Sequence changes in a minibinder against a DinB family protein

The target was a DinB family protein from Actinomycetes.

Target sequence: MELMSKTSLALLEHAFDQMLVVAEVLGEPRIHQRPLGPATNAVGALIVHCCEVTEFWLGPVALRRPSDRDREAEFSAVESLDDLHRRVATCVSTASRDLEWIAAGLGGGVNGAREFLPGTDRPDSAVVLYVGKELFQHLGHIELAADALRQSLDPTPP

Starting binder, 89 residues: MDPYEEQGRRLFQDAIEKFKESGLSDSEEYEKLRRAARVMLKRGMEDVLEEVIEEVRDQGSGDDDKELYEILEPMVEEVREELEEEEDD

A model of the two together, with the target as the first chain:
């Protein structure tokens, strides 16, 4: 159980660390820019979304923690790289605590997890795997967004 | 109450109820209950843990509640001793 909690946290931290590396290389103007027009998400917004997904699934879903969705949605905007680093640090700290409870076997409040992983007989493990899947999928999106923004920095703009 | 302490109280109470629903006999539910107590003690929530256990004693009305209390008290002491031994390293 303890090894599962540490391994799960390390995986999530790795994803977030890589997202922050991308954000640092791009810099503040680019982390707010939509790489493929208004229908796409900026790198900063995607990282905040990843924090929200992690917090929601590990707390409210897995541990049945009450959720105030309206207040969290109002505070999800990120103004700076420093704010982004702090947002991720808060998320990882909360996840570390929630993963201890989940590893103890207390993540059984997972009707929502069965909607995403039907047929699971281990809904607490399924929630952690789902969060991991979401983070690395979005890391891929973030990396592609960064590539698109770097190409727009070429000397011959349209 | 601290939101983290409130979560711990609720999760420990839920684990107690599941163990009780099993007829105080399911080893997996007992181990979850034991691990929940361990998290609480490790994070300094001994007062909350003791309050919940005393509620079982004081508000329980059935034979199962008396037996449950007799299981919980020594379980918590065992977990406390285990954590103290780990700190010696």

All structures and binding changes were predicted computationally, not measured.

Mutant 1. Binder glycine 8 and lysine 32 were both changed to glutamate. Gly8 had grazed target Trp101, and Lys32 had rested against target Gly105. Predicted affinity fell sharply relative to the starting design, which was retained. No reliable pose emerged, so the cause remained open, although a charged side chain might have fitted poorly beside the tryptophan ring.

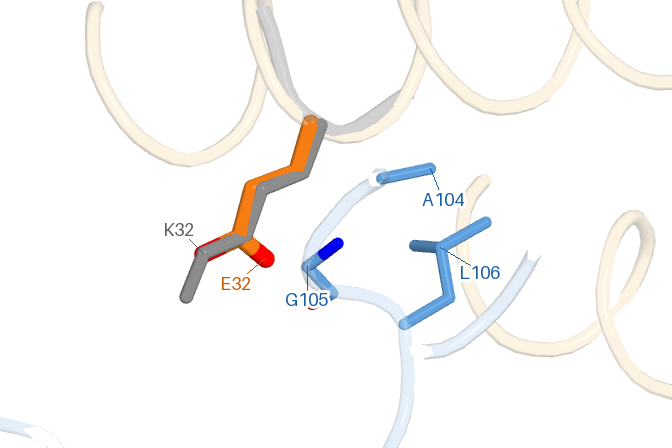
Binder lysine 32 to glutamate near target Ala104, Gly105 and Leu106, with the old side chain gray, the new one orange and target residues blue. Throughout, dashed lines are the polar contacts of just the one model drawn; some don't hold up in repeat predictions, and the text doesn't count them.

Mutant 2. Binder lysine 32 was changed to arginine and arginine 35 to glutamine. Lys32 had touched target Gly105, while Arg35 had touched target Met1 and Ala104 and hydrogen-bonded to the Ala104 backbone. The predicted binding outlook was negative, and the pair was dropped. Arg32 reached Leu106 and bonded to the Gly105 backbone, but Gln35 lost the Ala104 bond and the Met1 contact, which may have mattered more.

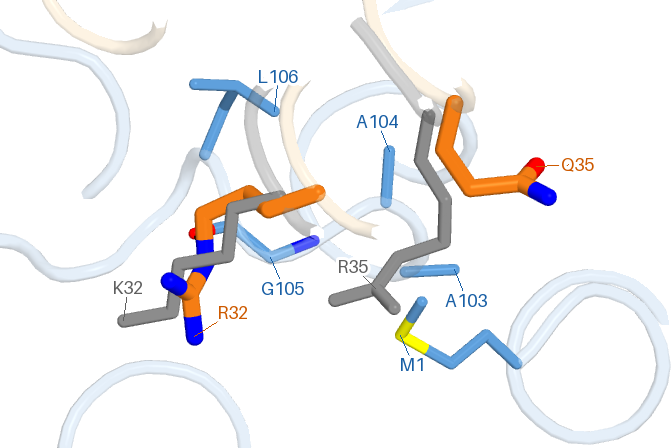
Binder lysine 32 to arginine and arginine 35 to glutamine, with target Met1, Ala104, Gly105 and Leu106.

Mutant 3. Binder arginine 10 was changed to histidine and leucine 11 to serine. Arg10 had hydrogen-bonded to the backbone of target Leu63, and Leu11 had lain against target Leu63, Trp101 and Leu106. The changes greatly weakened predicted binding and were discarded. The complex could not be modelled with confidence, plausibly because a small, polar serine left that hydrophobic patch uncovered.

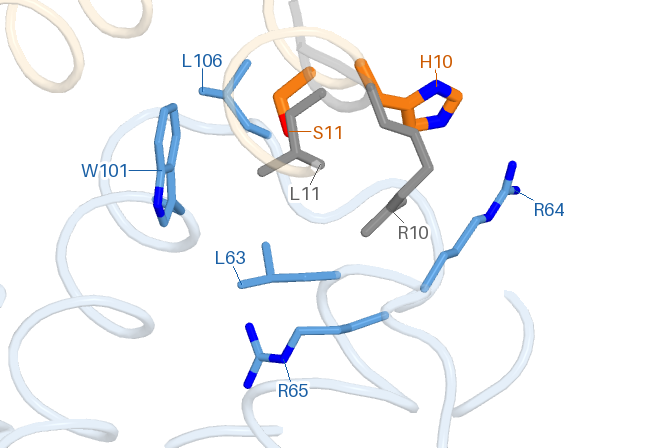
Binder leucine 11 to serine and arginine 10 to histidine, with target Leu63, Trp101 and Leu106.

Mutant 4. Binder glutamine 7 was changed to threonine and arginine 35 to lysine. Gln7 had hydrogen-bonded to target Arg65 and Asp98, and Arg35 to the target Ala104 backbone. Weaker binding was computed, and neither change was kept. Thr7 touched target Leu63 and still bonded to Arg65, but not to Asp98. Lys35 touched Ala104 without bonding to it. Both shorter side chains had given up a hydrogen bond, a possible cause.

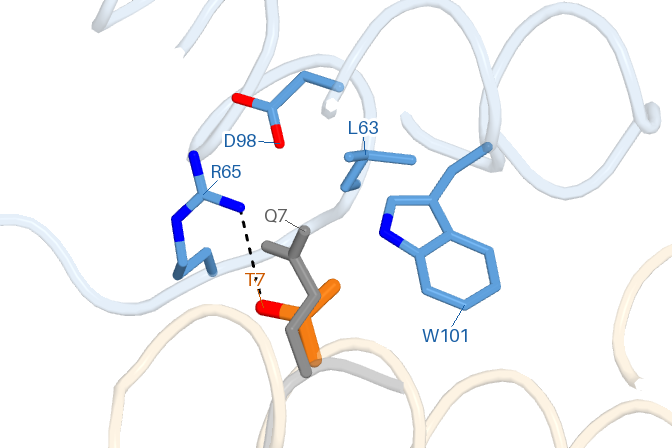
Binder glutamine 7 to threonine, with target Leu63, Arg65, Asp98 and Trp101.

Mutant 5. Binder arginine 10, bonded to the target Leu63 backbone, was changed to leucine, and alanine 15, at the edge of target Leu106, to valine. The pair was roughly binding-neutral in the prediction and was not adopted. Leu10 made no lasting contact, binder Gln7 lost its bond to target Asp98, and Val15 settled against Leu106. Either the lost bonds mattered little or the added hydrophobic contact offset them.

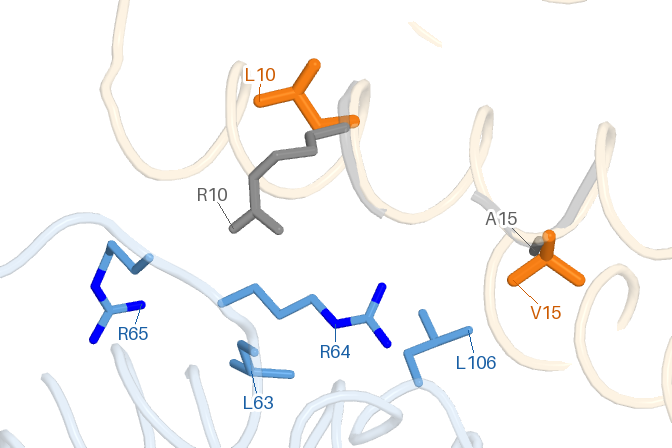
Binder arginine 10 to leucine and alanine 15 to valine, with target Leu63, Arg64, Arg65 and Leu106.

Mutant 6. Binder tyrosine 4 was changed to phenylalanine and arginine 10 to glutamate. Tyr4 had lain against target Arg97 and Trp101, hydrogen-bonding to the latter, and Arg10 had bonded to the target Leu63 backbone. Predicted affinity decreased, so the starting design stayed. Phe4 kept the packing, but both hydrogen bonds disappeared, as did that between binder Gln7 and target Asp98. No new contact appeared to compensate.

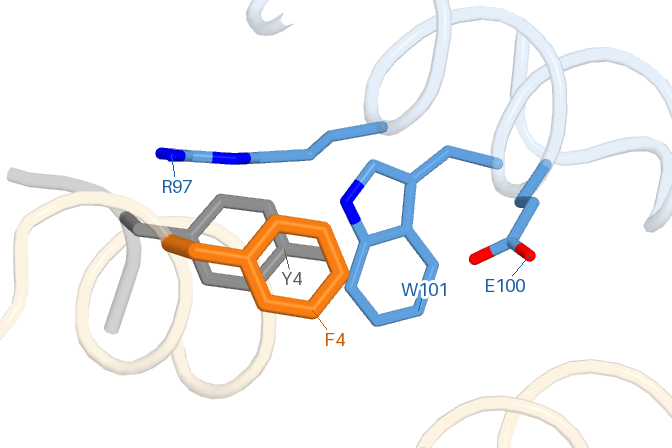
Binder tyrosine 4 to phenylalanine, with target Arg97, Glu100 and Trp101.

Mutant 7. Binder proline 3, which had no stable target contact, was changed to serine, and valine 39, which touched target Trp101, to leucine. The predicted outlook was positive, and this mutant became the best design so far. Leu39 reached target Glu100 as well as Trp101, although binder Ala36 eased away from target Leu106. Ser3 still made no stable contact, so the longer leucine was the likelier contributor, though it was not tested alone.

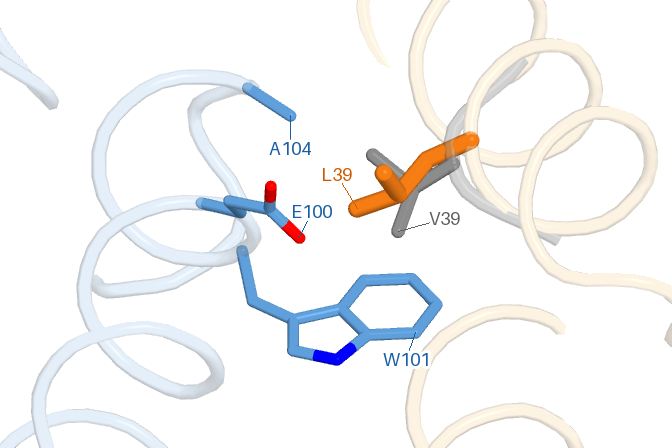
Binder valine 39 to leucine, with target Glu100, Trp101 and Ala104.

Mutant 8. Binder tyrosine 4 was changed to alanine, alanine 36 to isoleucine and leucine 39 back to valine. Tyr4 had contacted target Arg97 and Trp101, Ala36 had skimmed target Trp101 and Leu106, and Leu39 had contacted target Glu100 and Trp101. The set weakened modelled binding severely and was rejected. No dependable pose was found. Shrinking residues 4 and 39 probably removed much of the cover around Trp101.

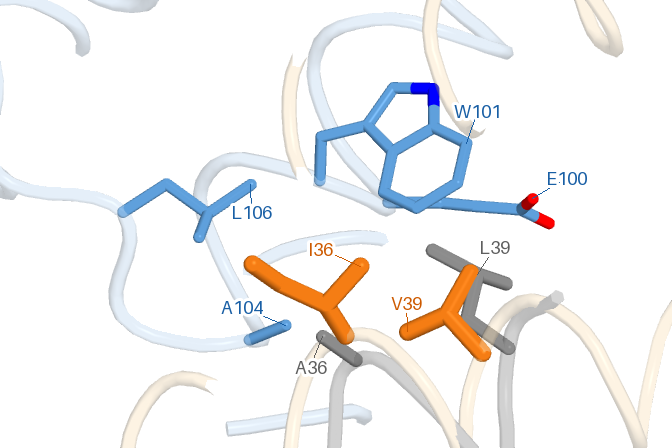
Binder leucine 39 to valine and alanine 36 to isoleucine, with target Glu100, Trp101 and Leu106.

Mutant 9. Binder tyrosine 4 was changed to phenylalanine and glutamine 7 to leucine. Tyr4 had rested on target Arg97 and Trp101, and Gln7 had hydrogen-bonded to target Arg65 and Asp98. Much weaker binding was computed, and the pair was set aside. Phe4 held only Arg97, and Leu7 touched target Leu63 and Arg65. In this combination the hydrogen bonds were lost while neither residue engaged Trp101, which may explain the drop.

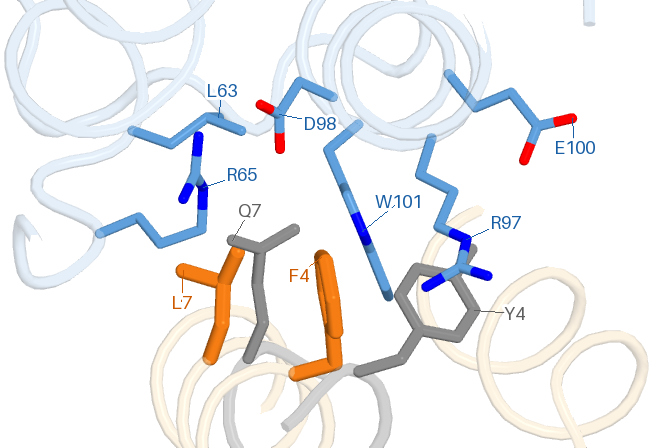
Binder glutamine 7 to leucine and tyrosine 4 to phenylalanine, with target Leu63, Arg65, Arg97, Asp98 and Trp101.

Mutant 10. Binder glutamine 7, bonded to target Arg65 and Asp98, was changed to leucine, and arginine 43, salt-bridged to target Glu100, to glutamine. The pair was a predicted gain for binding and gave the new best design so far. The pose shifted. Leu7 now touched target Trp101 as well as Leu63 and Arg65, Gln43 hydrogen-bonded to target Arg97, Glu100 and Trp101, and binder Ser3 met target Arg65 and Pro66. The contrast with mutant 9 suggested that the value of Leu7 depended on its partners and the pose.

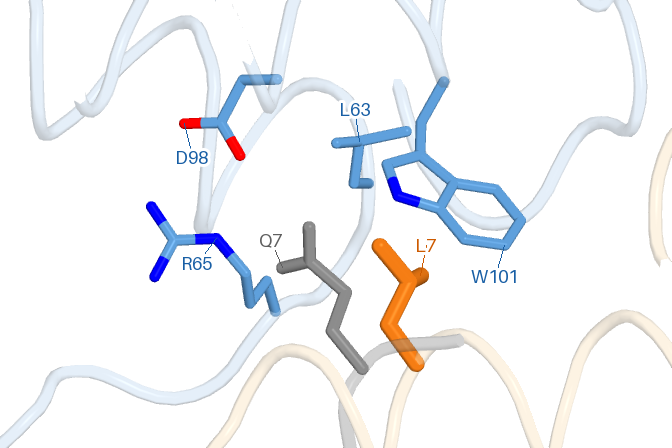
Binder glutamine 7 to leucine, with target Leu63, Arg65, Asp98 and Trp101.

Mutant 11. Binder glycine 8, in marginal contact with target Trp101, was changed to valine, and lysine 42, salt-bridged to target Glu100, to asparagine. Predicted affinity fell far below that of the best design so far, which was retained. Val8 pressed against Trp101, Asn42 left the interface, and binder Ser3 lost target Arg65 and Pro66. The missing salt bridge or displacement by the bulkier valine could each have been responsible.

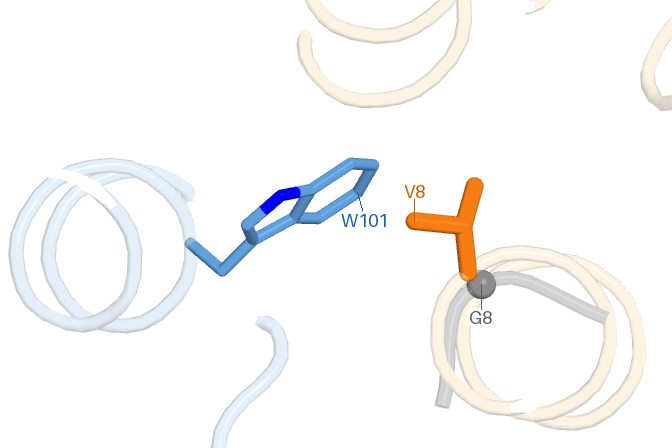
Binder glycine 8 to valine, with target Trp101.

Mutant 12. Binder glutamate 6 was changed to aspartate, alanine 36 to glycine and glutamine 43 to glutamate. Glu6 had brushed target Pro66, Ala36 had brushed target Trp101 and Leu106, and Gln43 had bonded to target Arg97, Glu100 and Trp101. The computed outlook was negative, and the set was dropped. Asp6 lost contact, and Gly36 only grazed Leu106. Glu43 formed a salt bridge with Arg97 but sat near Glu100, where repulsion between like charges was a likely cost.

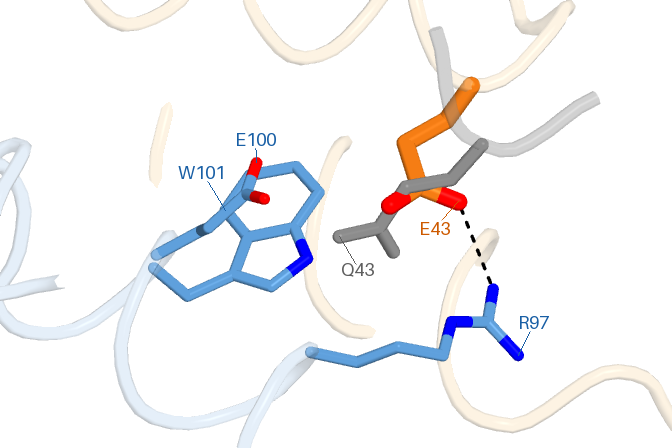
Binder glutamine 43 to glutamate, with target Arg97, Glu100 and Trp101.

Mutant 13. Binder serine 3 was changed to glutamate and tyrosine 4 to phenylalanine. Ser3 had hydrogen-bonded to target Arg65 and Asp68 and touched target Pro66. Tyr4 had lain among target Arg65, Arg97, Asp98 and Trp101, bonding to Asp98 and the target Thr94 backbone. The changes strongly weakened predicted binding and were discarded. Glu3 formed a salt bridge with Arg65 but lost Pro66 and Asp68, while Phe4 lost Trp101 and the hydroxyl's bonds. A longer, acidic residue may have fitted poorly near Asp68.

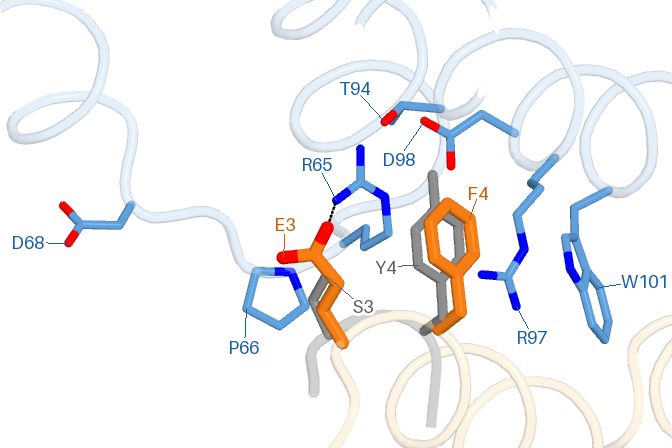
Binder tyrosine 4 to phenylalanine and serine 3 to glutamate, with target Arg65, Pro66, Asp68, Arg97, Asp98 and Trp101.

Mutant 14. Binder tyrosine 4 was changed to phenylalanine, lysine 18 to arginine and glutamate 87 to aspartate. Only Tyr4 had held steady target contacts, those described for mutant 13. Tighter binding was computed, making this the best design so far. Phe4 nestled among target Arg65, Thr94, Arg97, Asp98 and Trp101, and binder Gln43 gained a bond to the Arg97 backbone. Arg18 just reached target Leu106, and Asp87 remained off the interface. The hydroxyl thus seemed dispensable here, casting suspicion on Glu3 in mutant 13, although no single change could be credited.

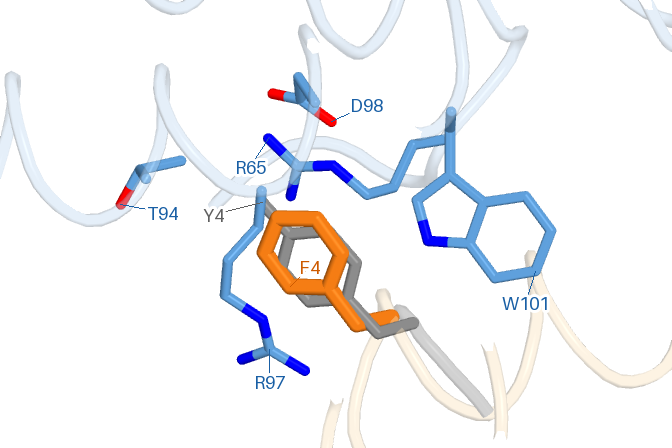
Binder tyrosine 4 to phenylalanine, with target Arg65, Thr94, Arg97, Asp98 and Trp101.

Mutant 15. Binder leucine 7, which contacted target Leu63, Arg65 and Trp101, was changed to threonine, and binder aspartate 65, outside the interface, to serine. The pair was a predicted loss for binding and was not kept. Thr7 touched only Leu63, and binder Ser3 and Phe4 lost contacts with target Arg65, despite a new salt bridge between binder Asp14 and target Arg64. Threonine was probably too short to fill the site.

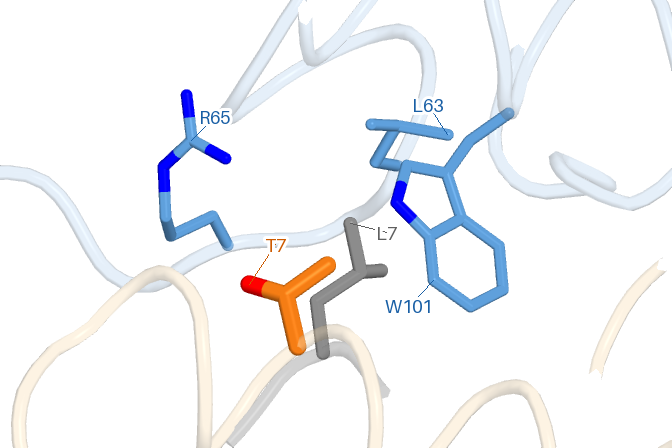
Binder leucine 7 to threonine, with target Leu63, Arg65 and Trp101.

Mutant 16. Binder leucine 7 was changed to tryptophan, arginine 35 to tyrosine and alanine 36 to isoleucine. Leu7 had touched target Leu63, Arg65 and Trp101, Arg35 had bonded to the target Ala104 backbone, and Ala36 had skimmed target Trp101 and Leu106. Modelled affinity decreased, and the set was rejected. Trp7 extended to target Pro66 and Gly107 and bonded to the Leu63 backbone, while Tyr35 and Ile36 rested against Leu106. However, the backbone bonds of binder Arg10 and Arg35 vanished, along with the Ser3 packing, suggesting that bulk had displaced useful contacts.

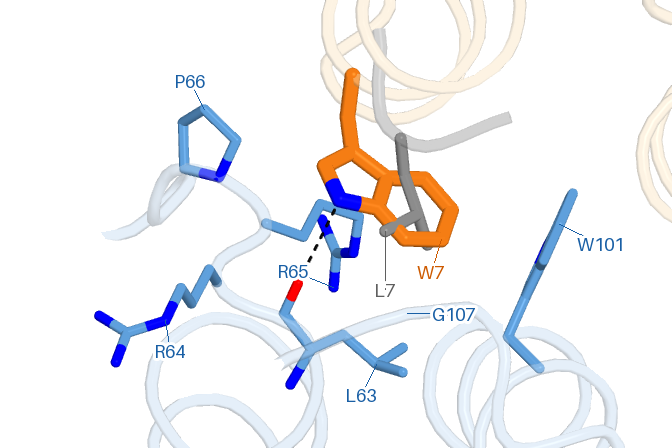
Binder leucine 7 to tryptophan, with target Leu63, Arg65, Pro66, Trp101 and Gly107.

Mutant 17. Binder leucine 7 and leucine 39 were both changed to phenylalanine. Leu7 had contacted target Leu63, Arg65 and Trp101, and Leu39 target Glu100 and Trp101. The predicted outlook was strongly negative, and both leucines stayed. No trustworthy pose was obtained, perhaps because rigid rings at both positions crowded Trp101.

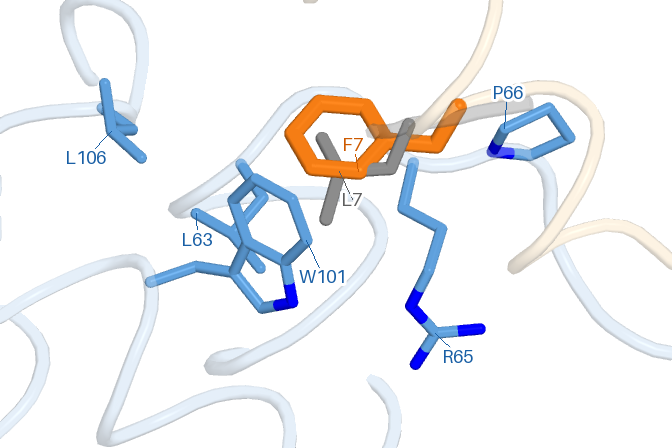
Binder leucine 7 to phenylalanine, with target Leu63, Arg65, Pro66, Trp101 and Leu106.

Mutant 18. Binder phenylalanine 4 and glutamine 43 were changed to methionine, and leucine 7 back to glutamine. Phe4 had spanned target Arg65, Thr94, Arg97, Asp98 and Trp101, Leu7 had touched target Leu63, Arg65 and Trp101, and Gln43 had bonded to target Arg97, Glu100 and Trp101. The changes weakened predicted binding and were dropped. Met4 touched only Arg97, and Met43 only Trp101. Gln7 regained its bonds to Arg65 and Asp98, apparently too little to replace the lost ring packing and the Gln43 bonds.

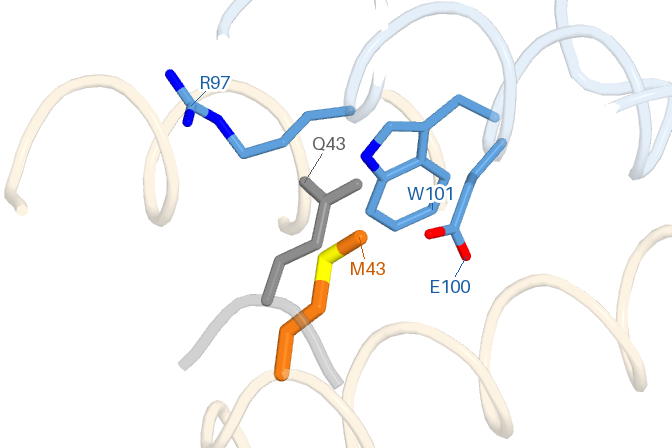
Binder glutamine 43 to methionine, with target Arg97, Glu100 and Trp101.

Mutant 14 was the best design overall, with a confidently modelled interface and far better predicted binding than the start. It carried proline 3 to serine, tyrosine 4 to phenylalanine, glutamine 7 to leucine, lysine 18 to arginine, valine 39 to leucine, arginine 43 to glutamine and glutamate 87 to aspartate.

Final binder: MDSFEELGRRLFQDAIERFKESGLSDSEEYEKLRRAARLMLKQGMEDVLEEVIEEVRDQGSGDDDKELYEILEPMVEEVREELEEEDDD

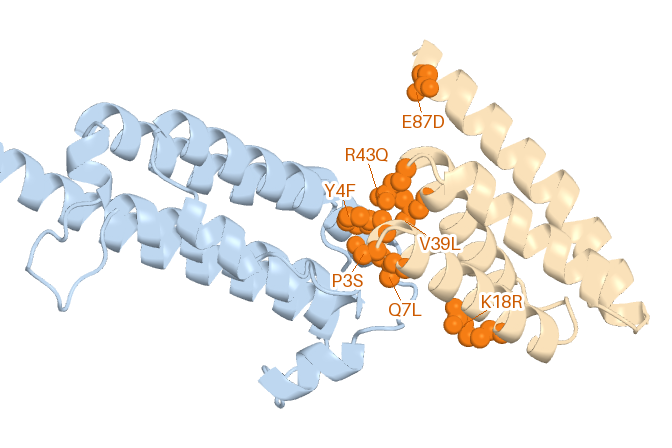
The final complex, with the target pale blue, the binder pale orange and side chains that differ from the start as orange spheres.

The predictions favored a binder whose first two helices enclosed target Trp101, using an aromatic ring at position 4, leucines at 7, 11 and 39, and methionine at 40. Around this core, they favored a small polar Ser3 at target Arg65 and Pro66, Lys42 paired with target Glu100, and a neutral Gln43 able to bond to both Arg97 and Glu100 of the target. Binder Arg35 and, less clearly, Arg10 appeared useful for bonding to the target backbone at Ala104 and Leu63, respectively.

Predicted binding was worse in mutants with acidic residues at binder positions 3 or 43, a side chain at 8, smaller residues at 4 or 11, threonine or aromatic rings at 7, phenylalanine at 39, or replacements at 35 or 36. Because every mutant combined changes, these preferences remained inferences, and Phe4 and Leu7 were favored only in some combinations.